Changing a Lysozyme Minibinder Step by Step

A tryptophan, with its broad indole ring, sits at one end of a largely helical site on lysozyme, the target of this two-helix minibinder. Every structure and outcome here is a computed prediction, with no affinity measurement behind it.

Target: MANFDKSFERMFTNEGGFQNDPNDRGNWTSGVVGEGELKGTKMGISAMSYPNLDIANLTKGQVKTIYRTDWWDKHDIGSFPDVITYQLFDAAINHGFRRSVKMLQNAAGCKADGYVGPLTRIAVNDMDENDLLLNFLAERLVFMTHVPTWNLYGKGWAMRIAHNLKYGALDNDS

Starting binder: QEEKLTREEALEEAEKLFNELMKKISKFSDGGPGGASSEEENEELASLVMKYIPKFAKVFRRMR

Structure prediction before any mutation:
Amino acid sequence: MANFDKSFERMFTNEGGFQNDPNDRGNWTSGVVGEGELKGTKMGISAMSYPNLDIANLTKGQVKTIYRTDWWDKHDIGSFPDVITYQLFDAAINHGFRRSVKMLQNAAGCKADGYVGPLTRIAVNDMDENDLLLNFLAERLVFMTHVPTWNLYGKGWAMRIAHNLKYGALDNDS
Amino acid sequence: QEEKLTREEALEEAEKLFNELMKKISKFSDGGPGGASSEEENEELASLVMKYIPKFAKVFRRMR
């Protein structure tokens, strides 16, 4: 789990503090703007994903536990090649795990069904690690430009891709 | 035979590309609630970031 601590610190650095923009559907417990309760998002933990959490008062320790148990361990993220581990983790938090797996499968050139099976692992492990990383980030960017809210959040998401390109260089260990 | 970079040299080049890209992104409008960005600006931003992916690829291919 050595890579979890590194990945968490990167995620924590990239995620802002508390925000409760009423136009962000992730800040609503229902996932629909104006429905349910506006509880916000803190350190990447959203009211939509955790409608019963006290989002505003989450501590770094509580957030780290959530990321470890509900995302990293649940999805066995540490078992993927080191070059892609952080990228998959970041994408899963931002887009959901199944959608991130589809991006990974497209990047690796296998069937993009959103389920990690033996064929996905073979394709991911066989691909040149730099090609995998760069294809994955390109898939993320293409997806984000087609989300209806690109006109609202595109600058921030573009900056996130730029940071992830830099992290990809750091994680390239040949 | 291609010119190779040490890890430190490759990280320096990646840092330069990152700083250059971030500076260019910074000139775009914040979309946010109440902000304004045009379809042309949105396409331009996407195109900008897409142009930098192969630049990073060149650095990564030279590593070692």

Below, residues numbered up to 64 are the binder's, and those from 130 upward are the target's. Each step alters the template, the best design so far, and is compared with it.

Q: What does Arg7Val/Ala46Ile/Arg64His do to the starting binder?

A: Predicted binding is greatly reduced, and no reliable complex emerges. In the template, first-helix Arg7 hydrogen-bonds to the backbone of Leu170 and Asn172, second-helix Ala46 rests on Thr145, and terminal Arg64 grazes Ser174. Lost hydrogen bonds or crowding by isoleucine could be responsible.

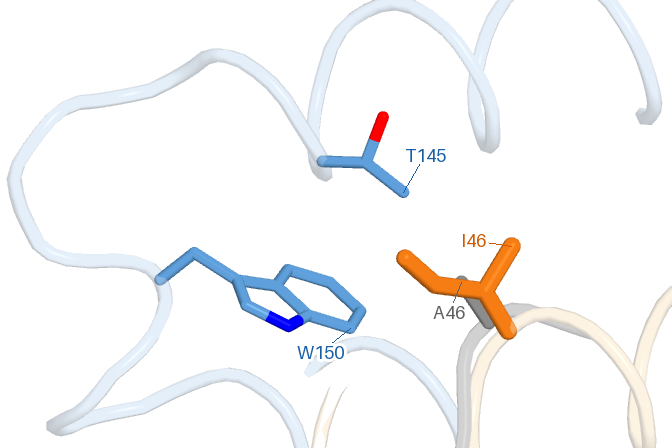
Ala46Ile beside target Thr145 and Trp150, with the old side chain gray, the new one orange and target residues blue. Throughout, dashed lines are the polar contacts of just the one model drawn; the discussion ignores those that don't recur across predictions.

Q: How does Arg7Met/Asp30Gly/Arg61Ile fare?

A: It sharply reduces predicted binding, leaving the pose uncertain. Methionine cannot copy Arg7's hydrogen bonds, and glycine cannot form loop residue Asp30's salt bridge with Lys155. Arg61 only brushes Asn130. No single change can be blamed.

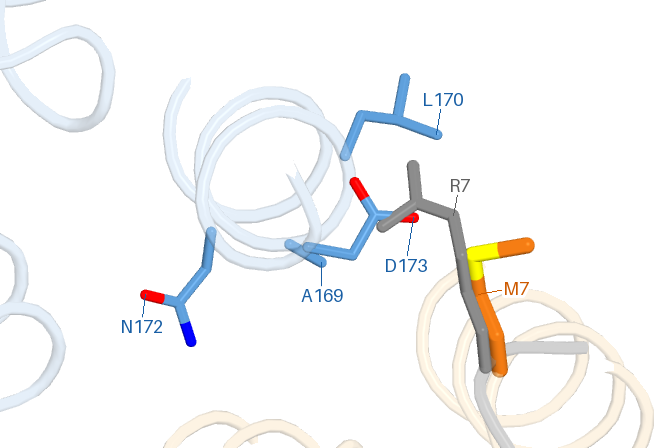
Arg7Met near target Ala169, Leu170, Asn172 and Asp173.

Q: What about Phe56His, in the second helix?

A: Predicted binding is reduced. Both rings lie against Leu165, but the smaller, more polar histidine is probably a poorer partner for leucine.

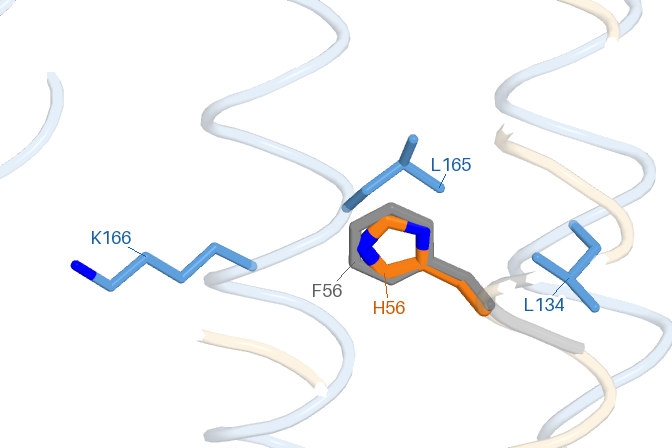
Phe56His with target Leu134, Leu165 and Lys166.

Q: What follows from Leu11Phe/Phe56Leu?

A: Predicted binding is much reduced, with no dependable pose. First-helix Leu11 fits against Ala169 and Leu170, where a ring may be too bulky, while leucine at 56 may cover Leu165 less well.

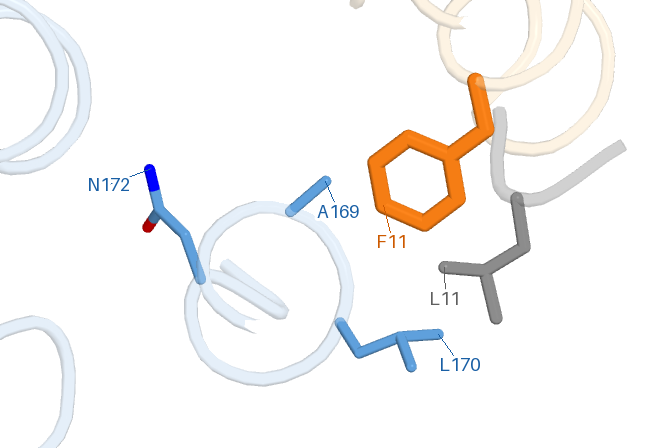
Leu11Phe beside target Ala169, Leu170 and Asn172.

Q: And Phe28Gly/Phe60Leu/Arg64Glu?

A: Predicted binding is essentially unchanged. Loop position 28 loses its backbone hydrogen bond to Lys155. In the second helix, Leu60 gives up phenylalanine's contact with Leu133 and Leu134 but adds a backbone hydrogen bond with Asn130, which may partly compensate. Glu64 still just skims Ser174.

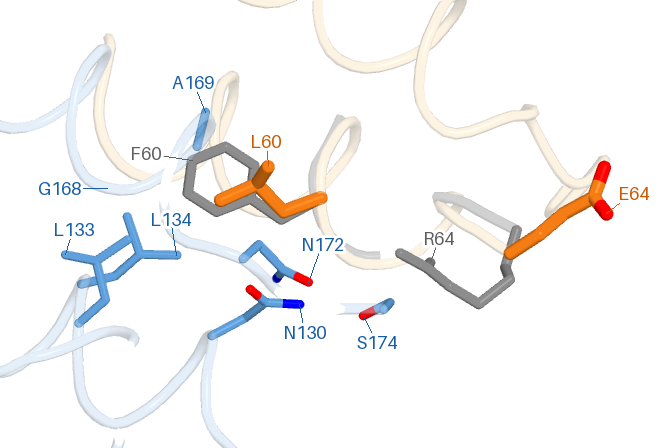
Phe60Leu/Arg64Glu with target Asn130, Leu133, Leu134, Ala169 and Ser174.

Q: What does Gly32Thr/Phe60Tyr bring?

A: Predicted binding is improved, and this becomes the template. Tyr60 keeps the ring's contacts, reaches Gly168 and hydrogen-bonds to the Leu165 backbone. Ala57 now meets Leu134, though Asp30's salt bridge goes. Loop residue Thr32 makes no lasting contact, so the new hydroxyl on the ring is the likelier, though unproven, cause.

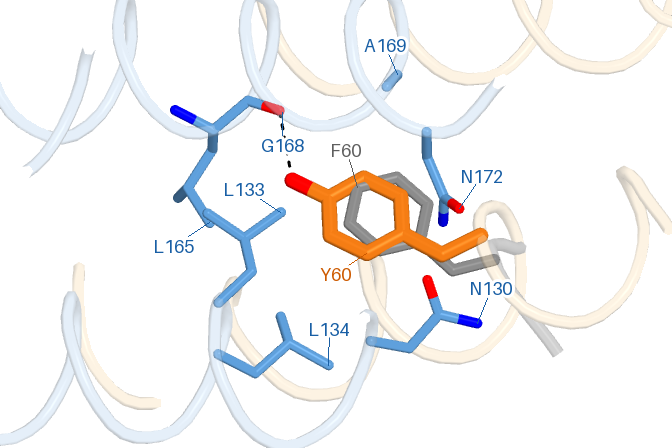
Phe60Tyr among target Leu133, Leu134, Leu165, Gly168 and Ala169.

Q: How does Ser37Thr/Asn42Leu/Leu45Met compare?

A: It reduces predicted binding. Loop position 37 loses its hydrogen bond to the Asn151 backbone, and second-helix position 42 its backbone bond with Trp150. Met45 keeps leucine's partners and adds Lys155, but Ala46 slips off Thr145 and Val49 off Ala158, suggesting a less snug helix.

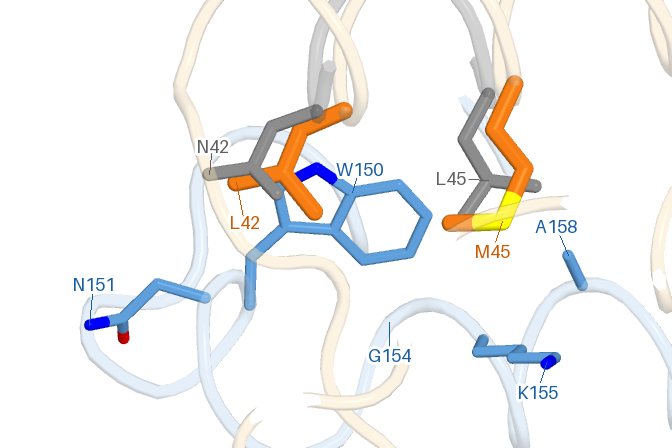
Leu45Met/Asn42Leu with target Trp150, Asn151, Gly154, Lys155 and Ala158.

Q: What happens with Phe18Tyr/Met22Gln/Ser26Asn, in the first helix?

A: Predicted binding stays about level. Tyr18 still covers Ala162, His163 and Lys166, Gln22 touches Met159, and Asn26 keeps the backbone bond with Lys155. Asp30's salt bridge returns without evident benefit. This stretch seems to tolerate added polarity.

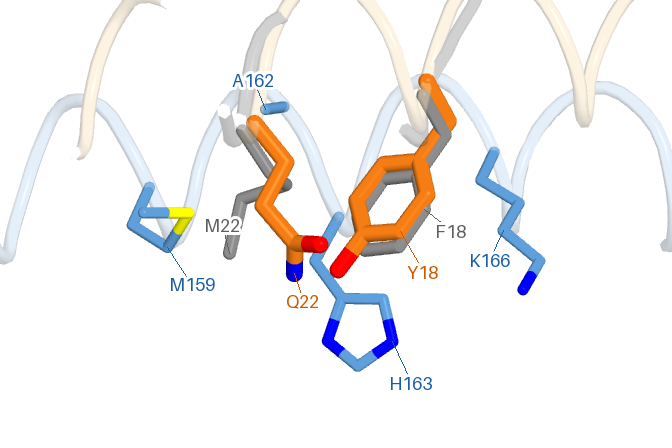
Phe18Tyr/Met22Gln against target Met159, Ala162, His163 and Lys166.

Q: Where does Glu12Lys/Asn42Asp/Tyr60Phe lead?

A: Predicted binding is strongly reduced. Phe60 loses Gly168 and the hydrogen bond to Leu165, and Ile53 also leaves Leu165. Asp42 keeps asparagine's contacts and position 12 stays off the target. The missing hydroxyl is a plausible cause, though both charge changes could contribute.

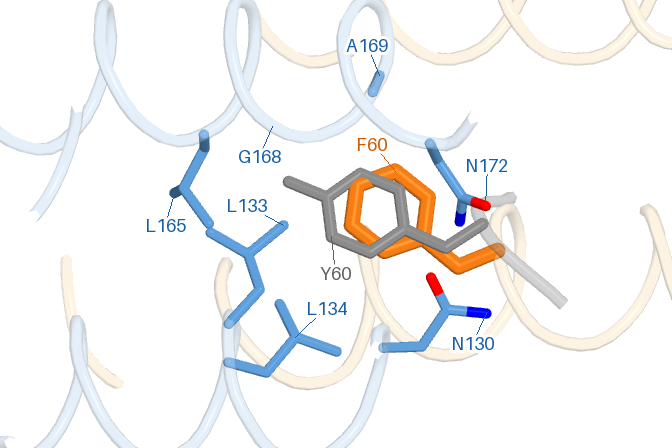
Tyr60Phe near target Leu133, Leu134, Leu165, Gly168 and Ala169.

Q: What is the effect of Arg7His?

A: Predicted binding is reduced. In this template, Arg7 hydrogen-bonds to the Leu170 backbone and forms a salt bridge with Asp173; histidine merely touches Asp173. Arginine's reach and charge appear to matter.

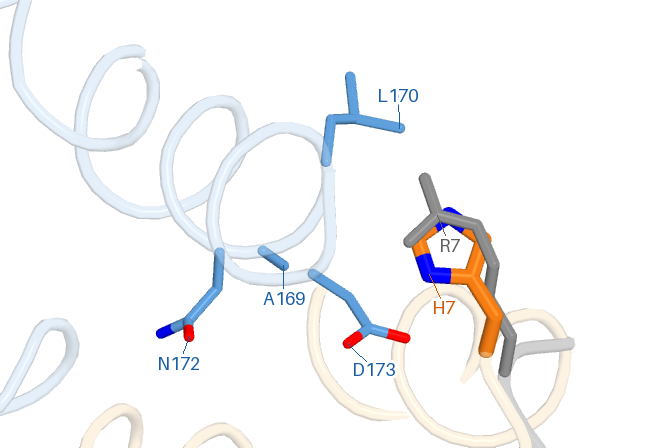
Arg7His beside target Leu170, Asn172 and Asp173.

Q: How about Ile53Val/Phe56Met?

A: The pair greatly reduces predicted binding, and the binder has no trustworthy placement. Second-helix Ile53 spans Leu134, Ala138 and Leu165, and Phe56 also leans on Leu165. Shortening one and removing the other's ring may leave this hydrophobic patch underfilled.

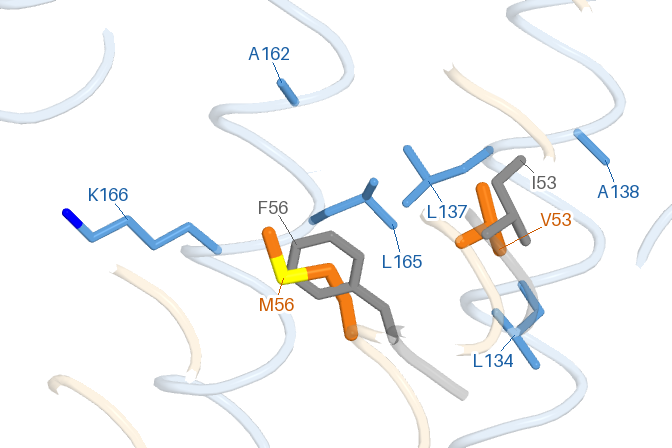
Ile53Val/Phe56Met facing target Leu134, Ala138 and Leu165.

Q: What does Leu45Arg do?

A: Predicted binding is severely reduced, with no convincing complex. Leu45 nestles against Trp150, Gly154 and Ala158. A long, charged side chain probably cannot settle in that nonpolar spot, especially beside positive Lys155.

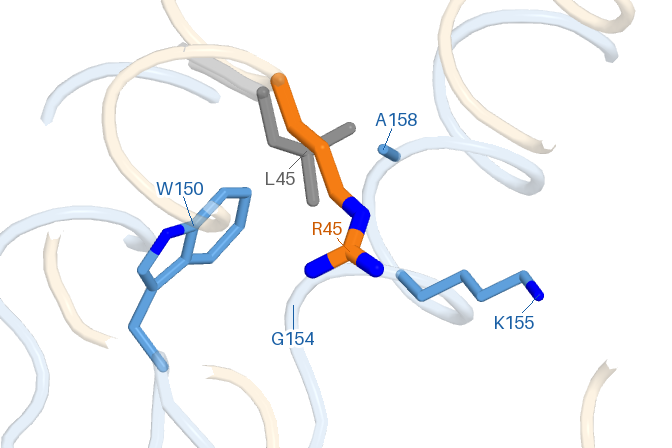
Leu45Arg, laid onto the template's pose, with target Trp150, Gly154, Lys155 and Ala158.

Q: And Lys51Ser, in the second helix?

A: This improves predicted binding and is carried forward. Neither side chain holds a contact with the target, so the contacts do not explain the gain.

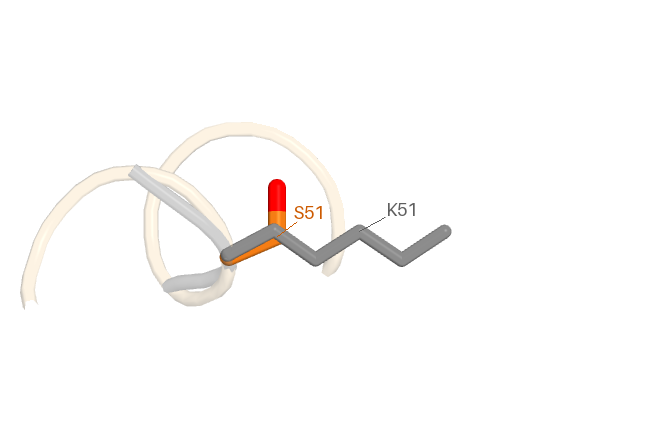
Lys51Ser, with no target residue close enough to draw.

Q: What comes of Arg7Met/Phe56Met/Tyr60Phe?

A: Predicted binding is heavily reduced and the pose is unresolved. The changes remove Arg7's hydrogen-bonding group, the ring at 56 and Tyr60's hydroxyl, all serving one end of the site. Their individual costs cannot be separated.

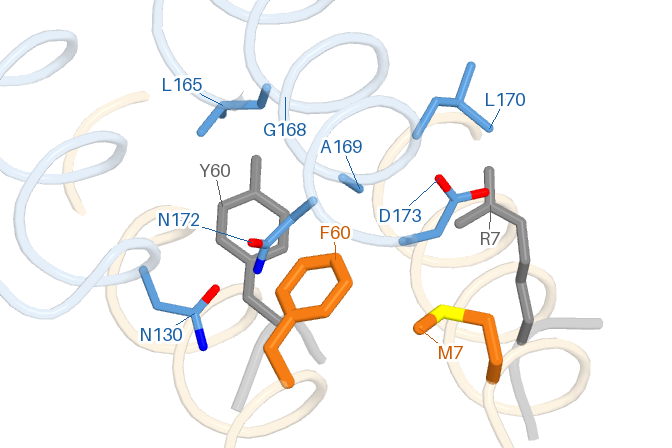
Tyr60Phe/Arg7Met near target Leu165, Gly168, Leu170 and Asn172.

Q: How does Met22Lys/Ser37Leu/Asn42Ser perform?

A: Predicted binding is improved, and all three changes enter the template. Leu37 lies against Asn151 and bonds to it backbone to backbone, possibly steadying the loop. Ser42 keeps the backbone bond with Trp150 but sheds its packing. Lys22 retains Met159 while losing Ala162 and His163, and Ile53 leaves Leu134. The credit belongs to the set.

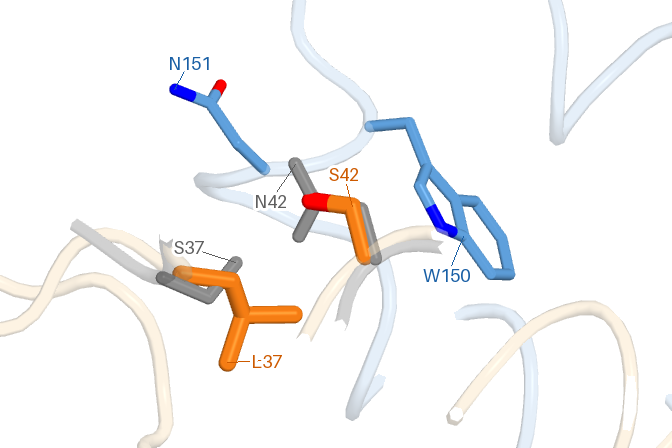
Asn42Ser/Ser37Leu beside target Trp150 and Asn151.

Q: What about Ala36Pro, in the loop?

A: Predicted binding is effectively unchanged. Proline presses on Asn151 and Leu152, which alanine hardly reaches, yet the added contact brings no clear gain.

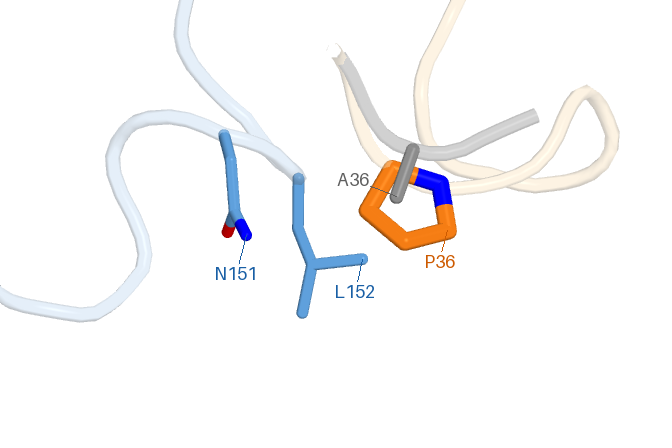
Ala36Pro next to target Asn151 and Leu152.

Q: What does Lys16Ala do in the first helix?

A: It leaves predicted binding much the same, consistent with neither residue engaging the target.

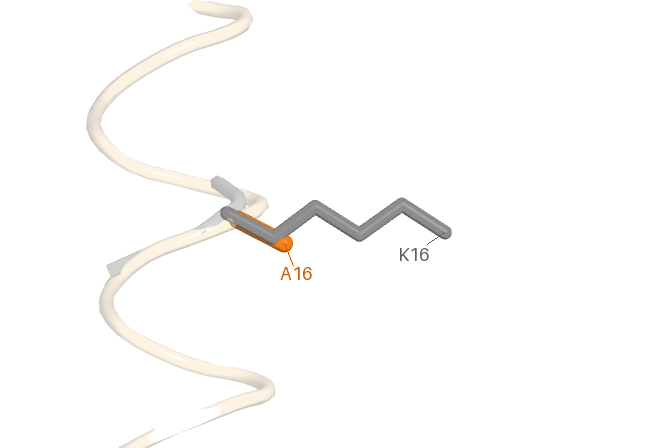
Lys16Ala, with no target residue within drawing range.

Q: How does Ala14Leu/Ser29Pro/Arg64Gln turn out?

A: Predicted binding is greatly reduced. First-helix Leu14 now presses on Ala169, while Tyr60 loses Gly168, so the added bulk may displace the tyrosine. Pro29 still grazes Lys155 but could strain the loop, and Gln64 leaves Ser174. Asp30's salt bridge reappears without rescuing the design.

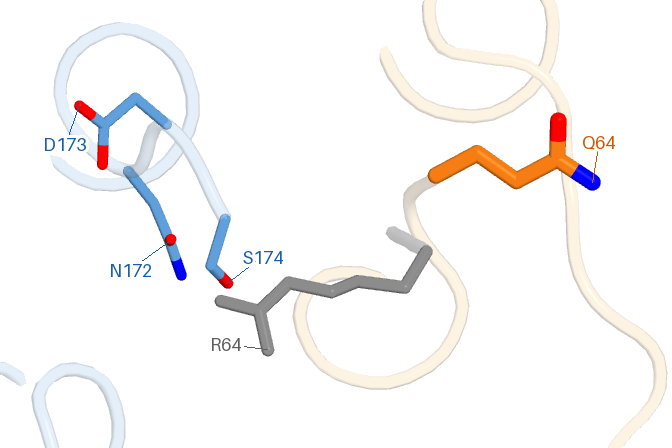
Arg64Gln near target Asn172, Asp173 and Ser174.

The best design overall carries Met22Lys/Gly32Thr/Ser37Leu/Asn42Ser/Lys51Ser/Phe60Tyr. Its predicted binding is greatly improved over the start, and its interface is modelled with confidence.

Final binder: QEEKLTREEALEEAEKLFNELKKKISKFSDGTPGGALSEEESEELASLVMSYIPKFAKVYRRMR

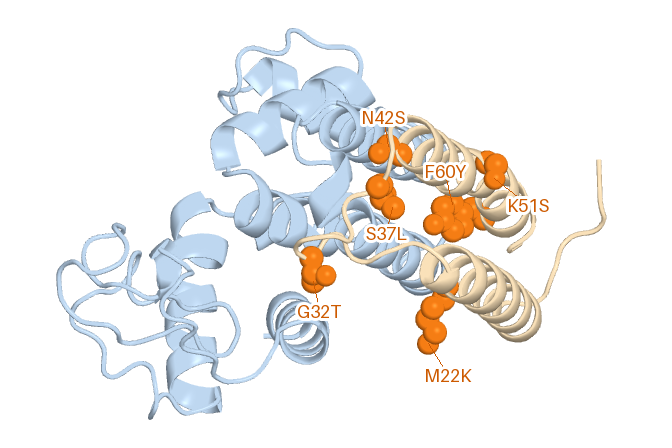
The final complex, with the target pale blue, the binder pale orange and side chains that differ from the start as orange spheres.

The predictions favor a hydrophobic binder face with polar anchors toward its ends. Leu45 suits the spot beside Trp150, Val49 and Ile53 cover Leu141 and Ala138, and Phe56 gives Leu165 a nonpolar ring. Leu11 and Phe18 supply packing from the first helix. At one end, the favored residues are a long, positive Arg7 reaching Leu170 and Asn172, and Tyr60, which combines packing with a hydrogen bond to the Leu165 backbone. At the other, Leu37 and Ser42 hold Asn151 and Trp150 through backbone hydrogen bonds.

The clearest things to avoid are arginine at 45 and histidine at 7 or 56. Extra bulk at 11, 14 or 46, a shorter residue at 53 and loss of Tyr60's hydroxyl are also suspect, though tested only in combination. Position 22 accepts polar side chains, and an added contact does not by itself improve predicted binding.